Editing a nanobody against a phage tail assembly protein

The target is a phage tail assembly protein from Lachnospiraceae.

Target sequence: MANMNFDFNKIQRSFFKTTLKDGRELVVKMPMKKTFEKITAAQEMDLEEMSVADAMDTLGAICAEVLSNNLNKEKITMKYMTDNYDTEEMGEFIKGFMNFVKGVKADPN

Starting nanobody binder, numbered sequentially along the chain: EVQLVESGGGLVQPGRSLTLSCAASGFTFSSRYMGWYRQAPGKQRELVAAIYGSYIEYADSVKGRFTISRDNAKNSIYLQMNSLRPEDTALYYCAIIKLILGGPPSASDVTYWGQGTQVTVSS

Computed backbone of the complex, before any changes:
């Protein structure tokens, strides 16, 4: 009979490249299930009902944790995010990342 | 001023049910990560259940027996505790939790504690 071997250590992994404003280049990994679910829950919330401070803290926490899950072993703090990025920038990043997670790919011609 | 007011604790026999309530004020309720923690005598505070919008998390020891829920119109979270056991005896705290994504929130992730309500499960 033919033998079949599956090695969890040899799985091809998906990643998402990003460049921070300070010039660091990060290779961001796929999120764990709980991370994805919490981001989805945050996206369902009505940002217009949040204070600006609460919106900054929510987006900053998400971006920091998403970006800290990287192959480069870099830690990105919520303080760094909220000190250097506005809500539009963080929102666009989160949208781009979630599109990547859902399997949306840039289609090269 | 932030306030968290727990109620619904009491003495019950094993196998019975209780519902805990936490009324919240002084902050934007609908956007907050909130939960229930408990502390048995001589033990550390441990997560029981947490809720963030549609996301819900339970401690393994209470899955299938306890249900957390949220009512944004009443600014309240609830803990329905079914099939209570003596080991569920503890002081139960309502809490506001800072948003963390990578795992279950520990007691160190809590930004505000309620005063607690005692639950005693005894024959």
């Amino acid at each position: 009979m033919a033998n079949m071997n599956f090695d969890f250590n040899k799985i091809q992994r998906s990643f998402f490249k990003t460049t921070l404003k300070d010039g660091r280049e990060l290779v961001v990994k796929m999120p764990m299930k709980k991370t994805f679910e919490k981001i989805t829950a945050a996206q369902e919330m009505d940002l217009e009902e949040m204070s600006v401070a609460d919106a900054m803290d929510t987006l900053g926490a998400i971006c920091a944790e998403v970006l800290s899950n990287n192959l480069n072993k870099e830690k990105i703090t919520m303080k760094y995010m909220t000190d250097n990025y506005d809500t539009e920038e963080m929102g666009e990043f989160i949208k781009g990342f979630m599109n990547f997670v859902k399997g949306v790919k840039a289609d090269p011609n | 001023e932030v306030q968290l007011v727990e109620s619904g604790g009491g003495l019950v026999q094993p196998g019975r049910s209780l519902t805990l309530s936490c009324a919240a004020s002084g902050f934007t309720f609908s956007s907050r990560y909130m939960g229930w923690y408990r502390q048995a005598p001589g033990k550390q505070r441990e997560l029981v259940a947490a809720i963030y919008g549609s996301y819900i998390e339970y401690a393994d020891s209470v899955k299938g027996r306890f249900t957390i829920s949220r009512d944004n119109a009443k600014n309240s979270i609830y803990l329905q505790m079914n099939s209570l056991r003596p080991e569920d005896t503890a002081l139960y705290y309502c809490a506001i939790i800072k948003l963390i994504l990578g795992g279950p929130p520990s007691a160190s992730d809590v930004t505000y504690w309620g005063q607690g309500t005692q639950v005693t499960v005894s024959s």

All structures and binding changes here are computed predictions, not measurements.

Mutant 1. Does binding get better or worse with the binder edits Thr28 to Gln and Ser30 to Val?

Result: Most likely neither, so the starting design remains the running best. Binder Thr28 grazes target Glu49 and Asp54, whereas Gln28 rests against target Ser51. Position 30 only brushes target Met45 with either side chain. Binder Gly102 loses its backbone hydrogen bond to target Glu65, with no apparent net cost.

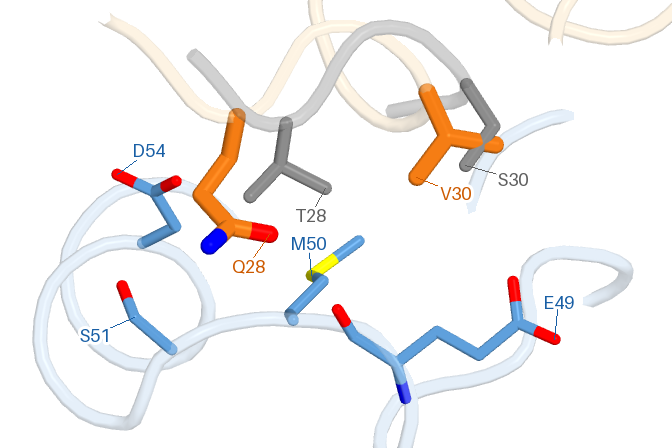
Thr28 to Gln and Ser30 to Val, with old side chains gray, new ones orange, and target Glu49, Met50, Ser51 and Asp54 blue. Throughout, dashed lines are the polar contacts of just the one model drawn; only those that persist from model to model count as bonds in the text.

Mutant 2. Are Tyr55 to Phe and Leu101 to Phe together positive, negative or null for affinity?

Result: Positive, most likely, and both edits enter the running best. Binder Phe55 keeps tyrosine's packing against target Glu37 and Lys38 and adds Lys34. Binder Phe101 keeps leucine's packing against target Thr35, Lys38, Ile62 and Glu65 and adds Ala61. The broader packing may outweigh the loss of backbone hydrogen bonds from binder positions 101 to 103, but neither edit can be credited alone.

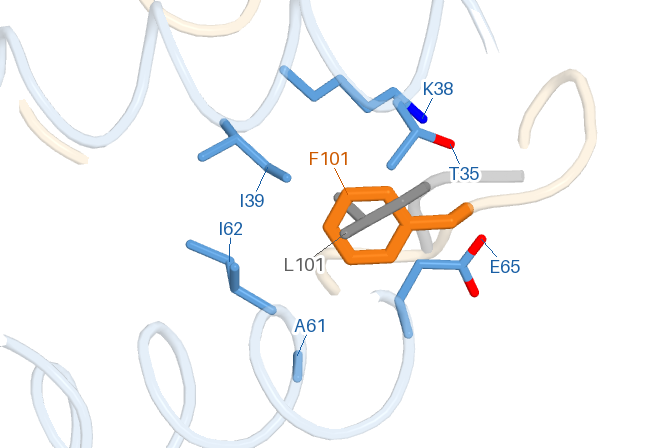
Leu101 to Phe among target Thr35, Lys38, Ile39, Ala61, Ile62 and Glu65.

Mutant 3. Is the interaction likely to be reinforced by Phe101 to Tyr?

Result: No, likely undermined severely. Binder Phe101 lies against helical target residues including Ala61 and Ile62, but with tyrosine the binder cannot be placed reliably. The only addition is a hydroxyl, which suggests that the site lacks room or a hydrogen-bond partner at the ring's tip.

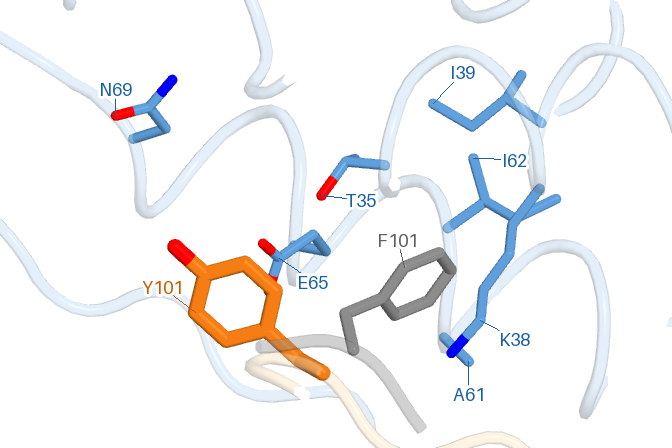
Phe101 to Tyr, overlaid on the earlier pose, near target Thr35, Ile39, Ile62 and Glu65.

Mutant 4. What is the verdict on Thr28 to His, Ser31 to Tyr, Tyr52 to Gln and Phe101 to His?

Result: Predicted to be highly detrimental, with no dependable bound structure. In the running best, binder Thr28 skims target Glu49, binder Ser31 meets target Met50, and binder Tyr52 covers target Ala41, Ala42 and Met45. More polar residues at 52 and 101 may suit their nonpolar neighbours poorly, though the four effects cannot be separated.

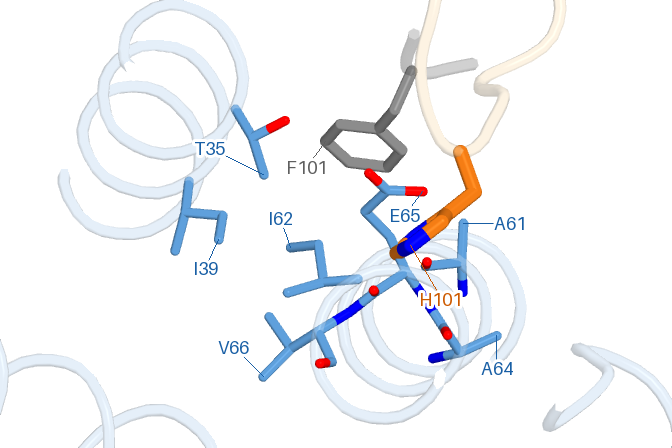
Phe101 to His, overlaid on the earlier pose, near target Thr35, Ile39, Ala61 and Ile62.

Mutant 5. Does binding get better or worse with Leu99 to Gln?

Result: Worse, most likely. Binder Leu99 leans on target Thr58, while the polar glutamine finds no lasting partner. Binder Tyr33 also loses its hydrogen bond and packing with target Lys38. New packing by binder Ile100 and Phe101 apparently does not compensate, so Leu99 stays.

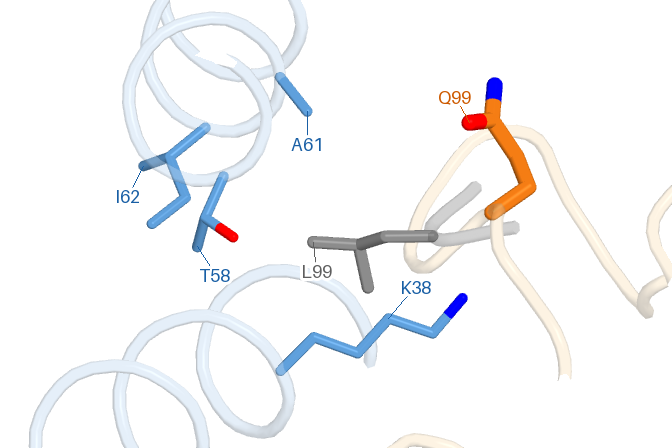
Leu99 to Gln beside target Lys38, Thr58, Ala61 and Ile62.

Mutant 6. How would you rate Ser30 to Leu with Phe101 to Asn for affinity: positive, negative or null?

Result: Strongly negative, most likely, and the binder's placement becomes uncertain. Binder Ser30 has only glancing contact with target Met45 and Glu49, whereas binder Phe101 is extensively packed. Trading that ring for a small amide is the likelier cause, although the leucine may contribute.

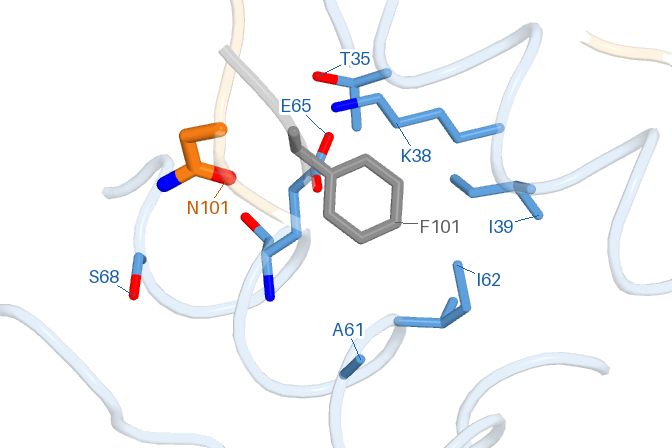
Phe101 to Asn with target Thr35, Lys38, Ile39, Ala61, Ile62 and Glu65.

Mutant 7. Are Arg32 to Gly, Tyr33 to Phe, Phe55 to Pro and Phe101 to Asn likely to reinforce the interaction?

Result: No, they likely undermine it greatly, and no convincing complex emerges. Glycine cannot form binder Arg32's salt bridge to target Asp54, and phenylalanine lacks the hydroxyl that binder Tyr33 offers target Lys38. The packing rings at binder positions 55 and 101 go too. Any of these losses could matter.

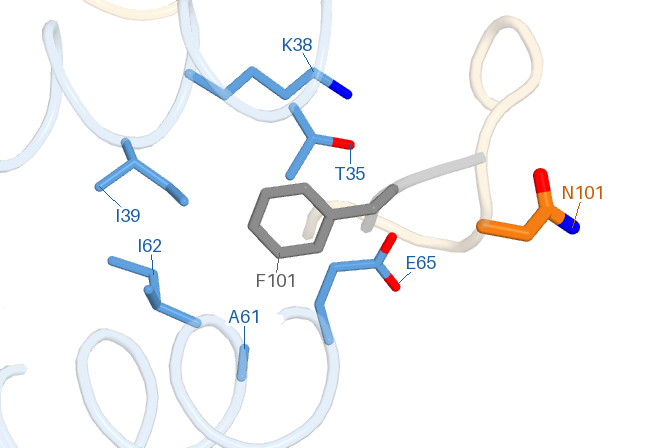
Phe101 to Asn, overlaid on the earlier pose, near target Thr35, Lys38, Ile62 and Glu65.

Mutant 8. What is the verdict on Tyr52 to Arg?

Result: Expected to be very detrimental. Binder Tyr52, in CDR2, sits on target Ala41, Ala42 and Met45, and the arginine mutant has no trustworthy pose. This nonpolar patch probably offers little to a charged side chain, and nearby target Lys38 may repel it.

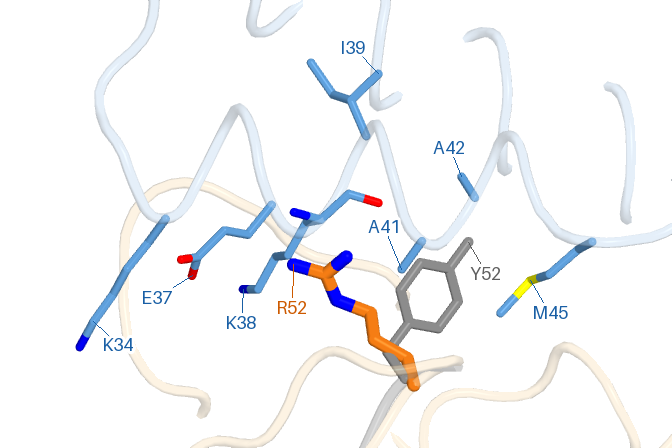
Tyr52 to Arg, overlaid on the earlier pose, near target Lys38, Ala41, Ala42 and Met45.

Mutant 9. Is binding better or worse with Tyr52 to Ala and Phe55 to Trp?

Result: Much worse, most likely, with the binding arrangement left unresolved. Alanine may be too short to cover the patch around target Met45, or tryptophan too bulky where binder Phe55 meets target Lys34, Glu37 and Lys38. The pair does not distinguish these explanations.

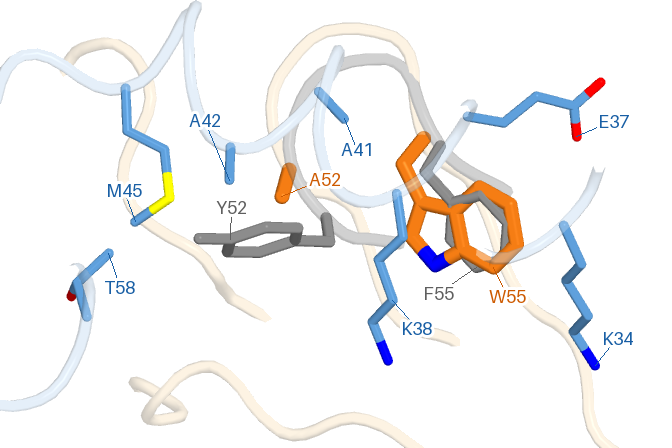
Tyr52 to Ala and Phe55 to Trp with target Lys34, Glu37, Lys38, Ala41, Ala42 and Met45.

Mutant 10. Are Tyr52 to Leu, Ile56 to Thr, Leu99 to Tyr and Ser108 to Asp positive, negative or null for affinity?

Result: Strongly negative, most likely. Binder Leu52 retains target Ala41 and Met45 but not Ala42. Binder Tyr99 trades leucine's contact with target Thr58 for packing on target Asp57 and Met78 and a hydrogen bond to that aspartate. Binder positions 56 and 108 have no stable target contact before or after.

The pose shifts, breaking the salt bridge from binder Arg32 to target Asp54 and the hydrogen bond from binder Tyr33 to target Lys38. The larger residue at 99 could drive this movement, but no edit is isolated here.

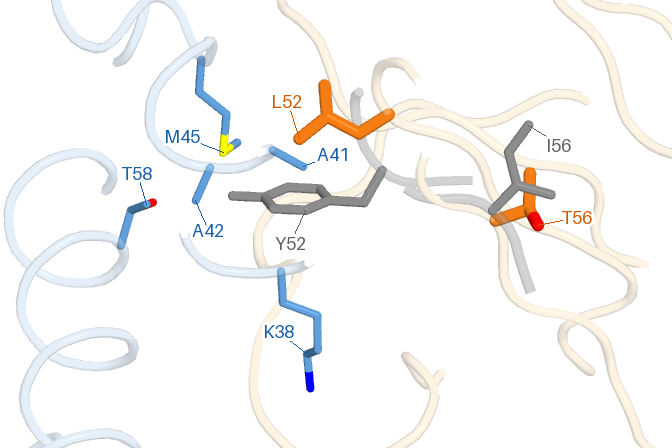
Tyr52 to Leu and Ile56 to Thr with target Lys38, Ala41, Ala42, Met45 and Thr58.

Mutant 11. Is Phe101 to Gln likely to reinforce the interaction?

Result: No, it likely undermines it. The binder moves, and Gln101 gives up the ring's contacts with target Thr35, Lys38, Ala61 and Ile62. It lies against target Ala64 and Glu65 and hydrogen-bonds to the backbone of target Ile76 and Met78, while binder Tyr33 lets go of target Lys38. The new polar contacts seem a poor exchange for the original fit.

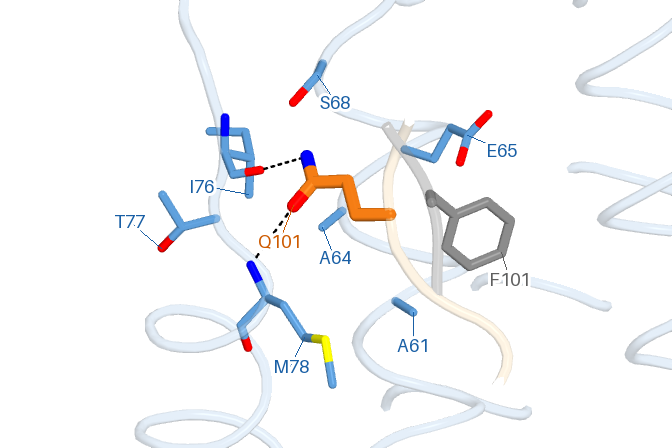
Phe101 to Gln, with the old binder overlaid on the new pose, near target Ala64, Glu65, Ile76 and Met78.

Mutant 12. What is the verdict on Tyr52 to Trp?

Result: Predicted to be detrimental. Binder Trp52 keeps target Ala42 and Met45, loses Ala41, and reaches Lys38 and Thr58. Binder Tyr33 loses its hydrogen bond to target Lys38, so the larger ring may gain its reach by disturbing a neighbouring interaction.

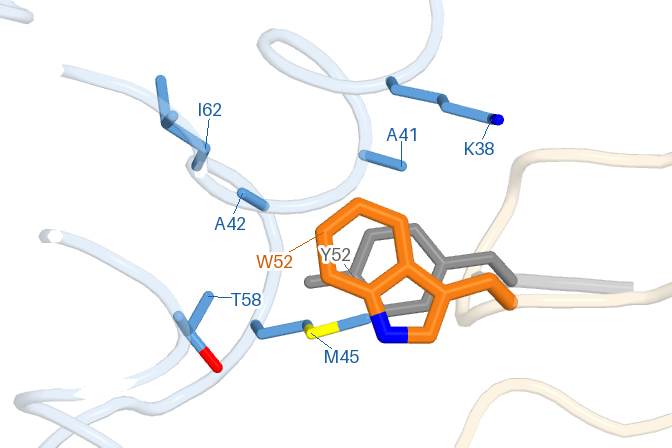
Tyr52 to Trp among target Lys38, Ala41, Ala42, Met45 and Thr58.

Mutant 13. Does binding get better or worse with Gly103 to Trp?

Result: Far worse, most likely. Binder Gly103 hardly meets target Lys38, yet the tryptophan mutant cannot be positioned with confidence. That light contact does not explain the result. CDR3 may need glycine's small size or backbone freedom here.

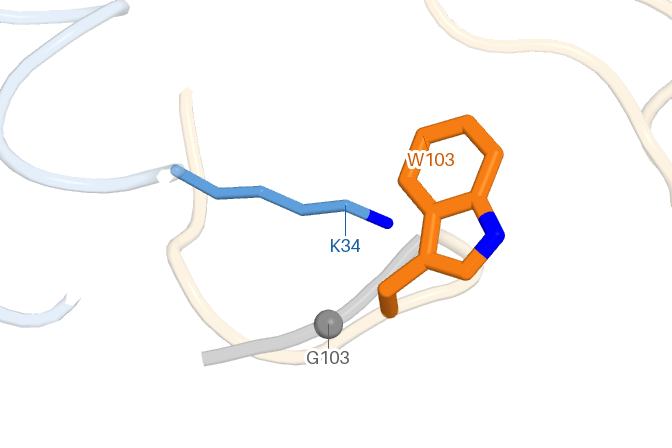
Gly103 to Trp, overlaid on the earlier pose, near target Lys34.

Mutant 14. Would you rate Phe55 to Glu positive, negative or null for affinity?

Result: Sharply negative, most likely, with no reliable bound arrangement. Binder Phe55 lies along target Lys34, Glu37 and Lys38, whose side chains have nonpolar stems beneath their charged tips. Glutamate might seem a match for the lysines, but it probably sacrifices packing on those stems and may repel target Glu37.

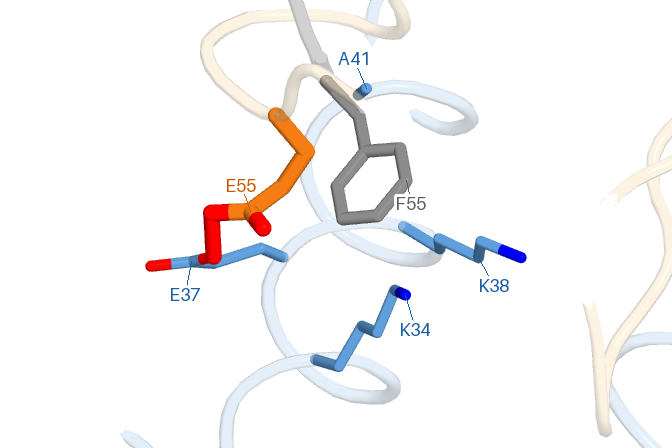
Phe55 to Glu beside target Lys34, Glu37, Lys38 and Ala41.

Mutant 15. Is the interaction likely to be reinforced by Tyr52 to Leu alone?

Result: Yes, likely reinforced, and Leu52 joins Phe55 and Phe101 in the running best. Leucine covers target Ala41, Ala42 and Met45 just as tyrosine does. Binder Arg32 gains packing on target Met50, and binder Leu99 on target Lys38 and Ile62. Meanwhile binder Ser31 leaves target Met50, and binder Ser54 loses its hydrogen bond to target Glu44.

The smaller nonpolar side chain may let the surrounding loops settle more snugly. Mutant 10 also carries this edit, so its setback probably comes from the accompanying edits or their combination.

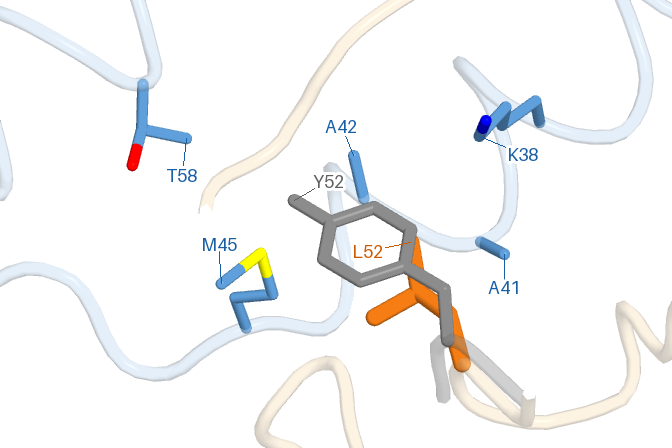
Tyr52 to Leu with target Lys38, Ala41, Ala42, Met45 and Thr58.

Mutant 16. What is the verdict on Phe29 to Val, Lys98 to Arg, Ile100 to Val and Thr111 to Ile?

Result: Predicted to be beneficial, and all four edits pass into the running best. Binder position 29 has no lasting target contact either way, and binder Val100 preserves isoleucine's backbone hydrogen bond to target Lys38. Binder Arg98 and Ile111 brush target Asp57 and Asp54 respectively, where their predecessors have no steady partner. Binder Thr28 gains a backbone hydrogen bond to target Glu49. These modest changes do not clearly explain the gain or single out an edit.

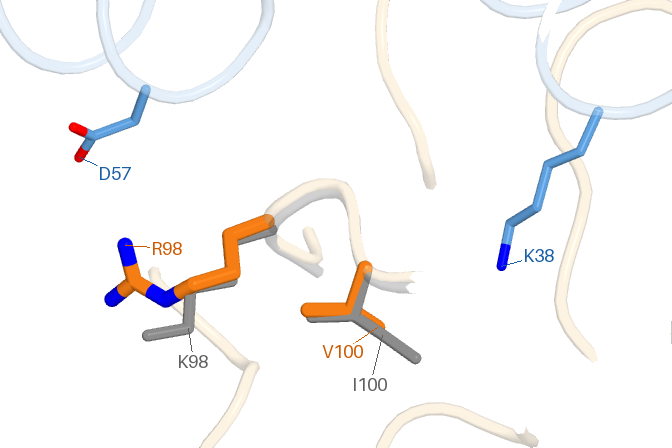
Ile100 to Val and Lys98 to Arg with target Lys38 and Asp57.

Mutant 17. Is binding better or worse with Tyr33 to Asn and Leu52 to Val?

Result: Much worse, most likely, and neither edit is kept. No well-defined complex is predicted. Binder Tyr33 packs against and hydrogen-bonds to target Lys38, while binder Leu52 covers target Ala41, Ala42 and Met45. Both replacements are shorter, and either may fail to reach its partners.

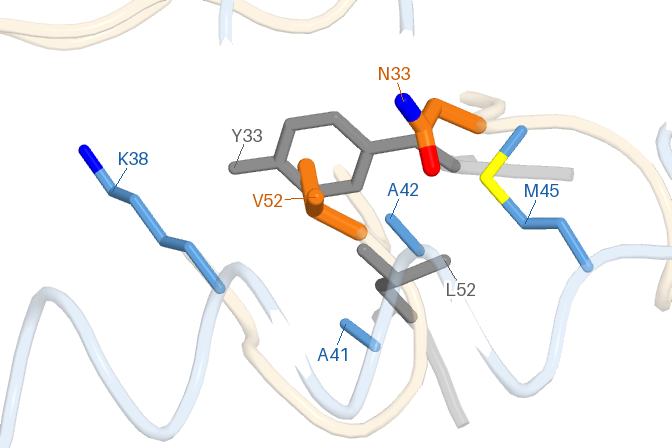
Tyr33 to Asn and Leu52 to Val with target Lys38, Ala41, Ala42 and Met45.

The overall best is mutant 16, predicted to bind far better than the starting design. It carries Phe29 to Val, Tyr52 to Leu, Tyr55 to Phe, Lys98 to Arg, Ile100 to Val, Leu101 to Phe and Thr111 to Ile, and its interface is modelled with confidence.

Final sequence: EVQLVESGGGLVQPGRSLTLSCAASGFTVSSRYMGWYRQAPGKQRELVAAILGSFIEYADSVKGRFTISRDNAKNSIYLQMNSLRPEDTALYYCAIIRLVFGGPPSASDVIYWGQGTQVTVSS

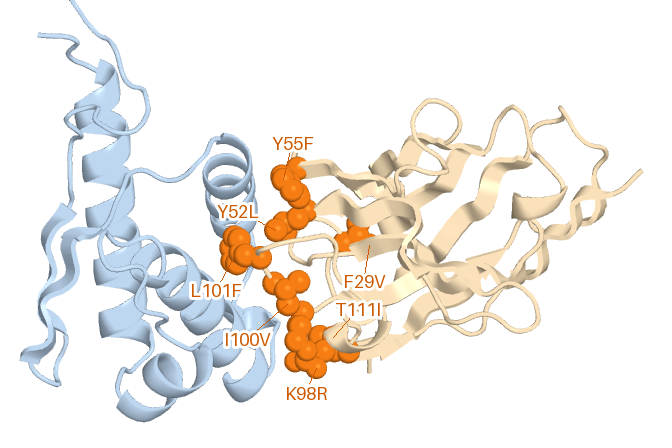
The whole final complex, with the target pale blue, the binder pale orange, and side chains that differ from the start as orange spheres.

Against this target, the predictions favor nonpolar side chains of well-matched size on a largely helical surface. Binder Phe101 fits among target Thr35, Lys38, Ile39, Ala61, Ile62 and Glu65, and binder Leu99 against target Lys38, Ala42 and Ile62. Binder Leu52 covers target Ala41, Ala42 and Met45, while binder Phe55 lies along target Lys34, Glu37 and Lys38.

The favored design also has polar contacts around that core, though their individual worth is untested. Binder Tyr33 and the Val100 backbone hydrogen-bond to target Lys38, and binder Thr28 and Ser31 to target Glu49. Binder Arg32 and Glu57 form salt bridges with target Asp54 and Lys34 respectively.

In the binder, the predictions favor keeping Gly103 over a bulky tryptophan, and avoiding arginine or tryptophan at 52, negative charge at 55, a polar amide at 99 or 101, and even an added hydroxyl on Phe101.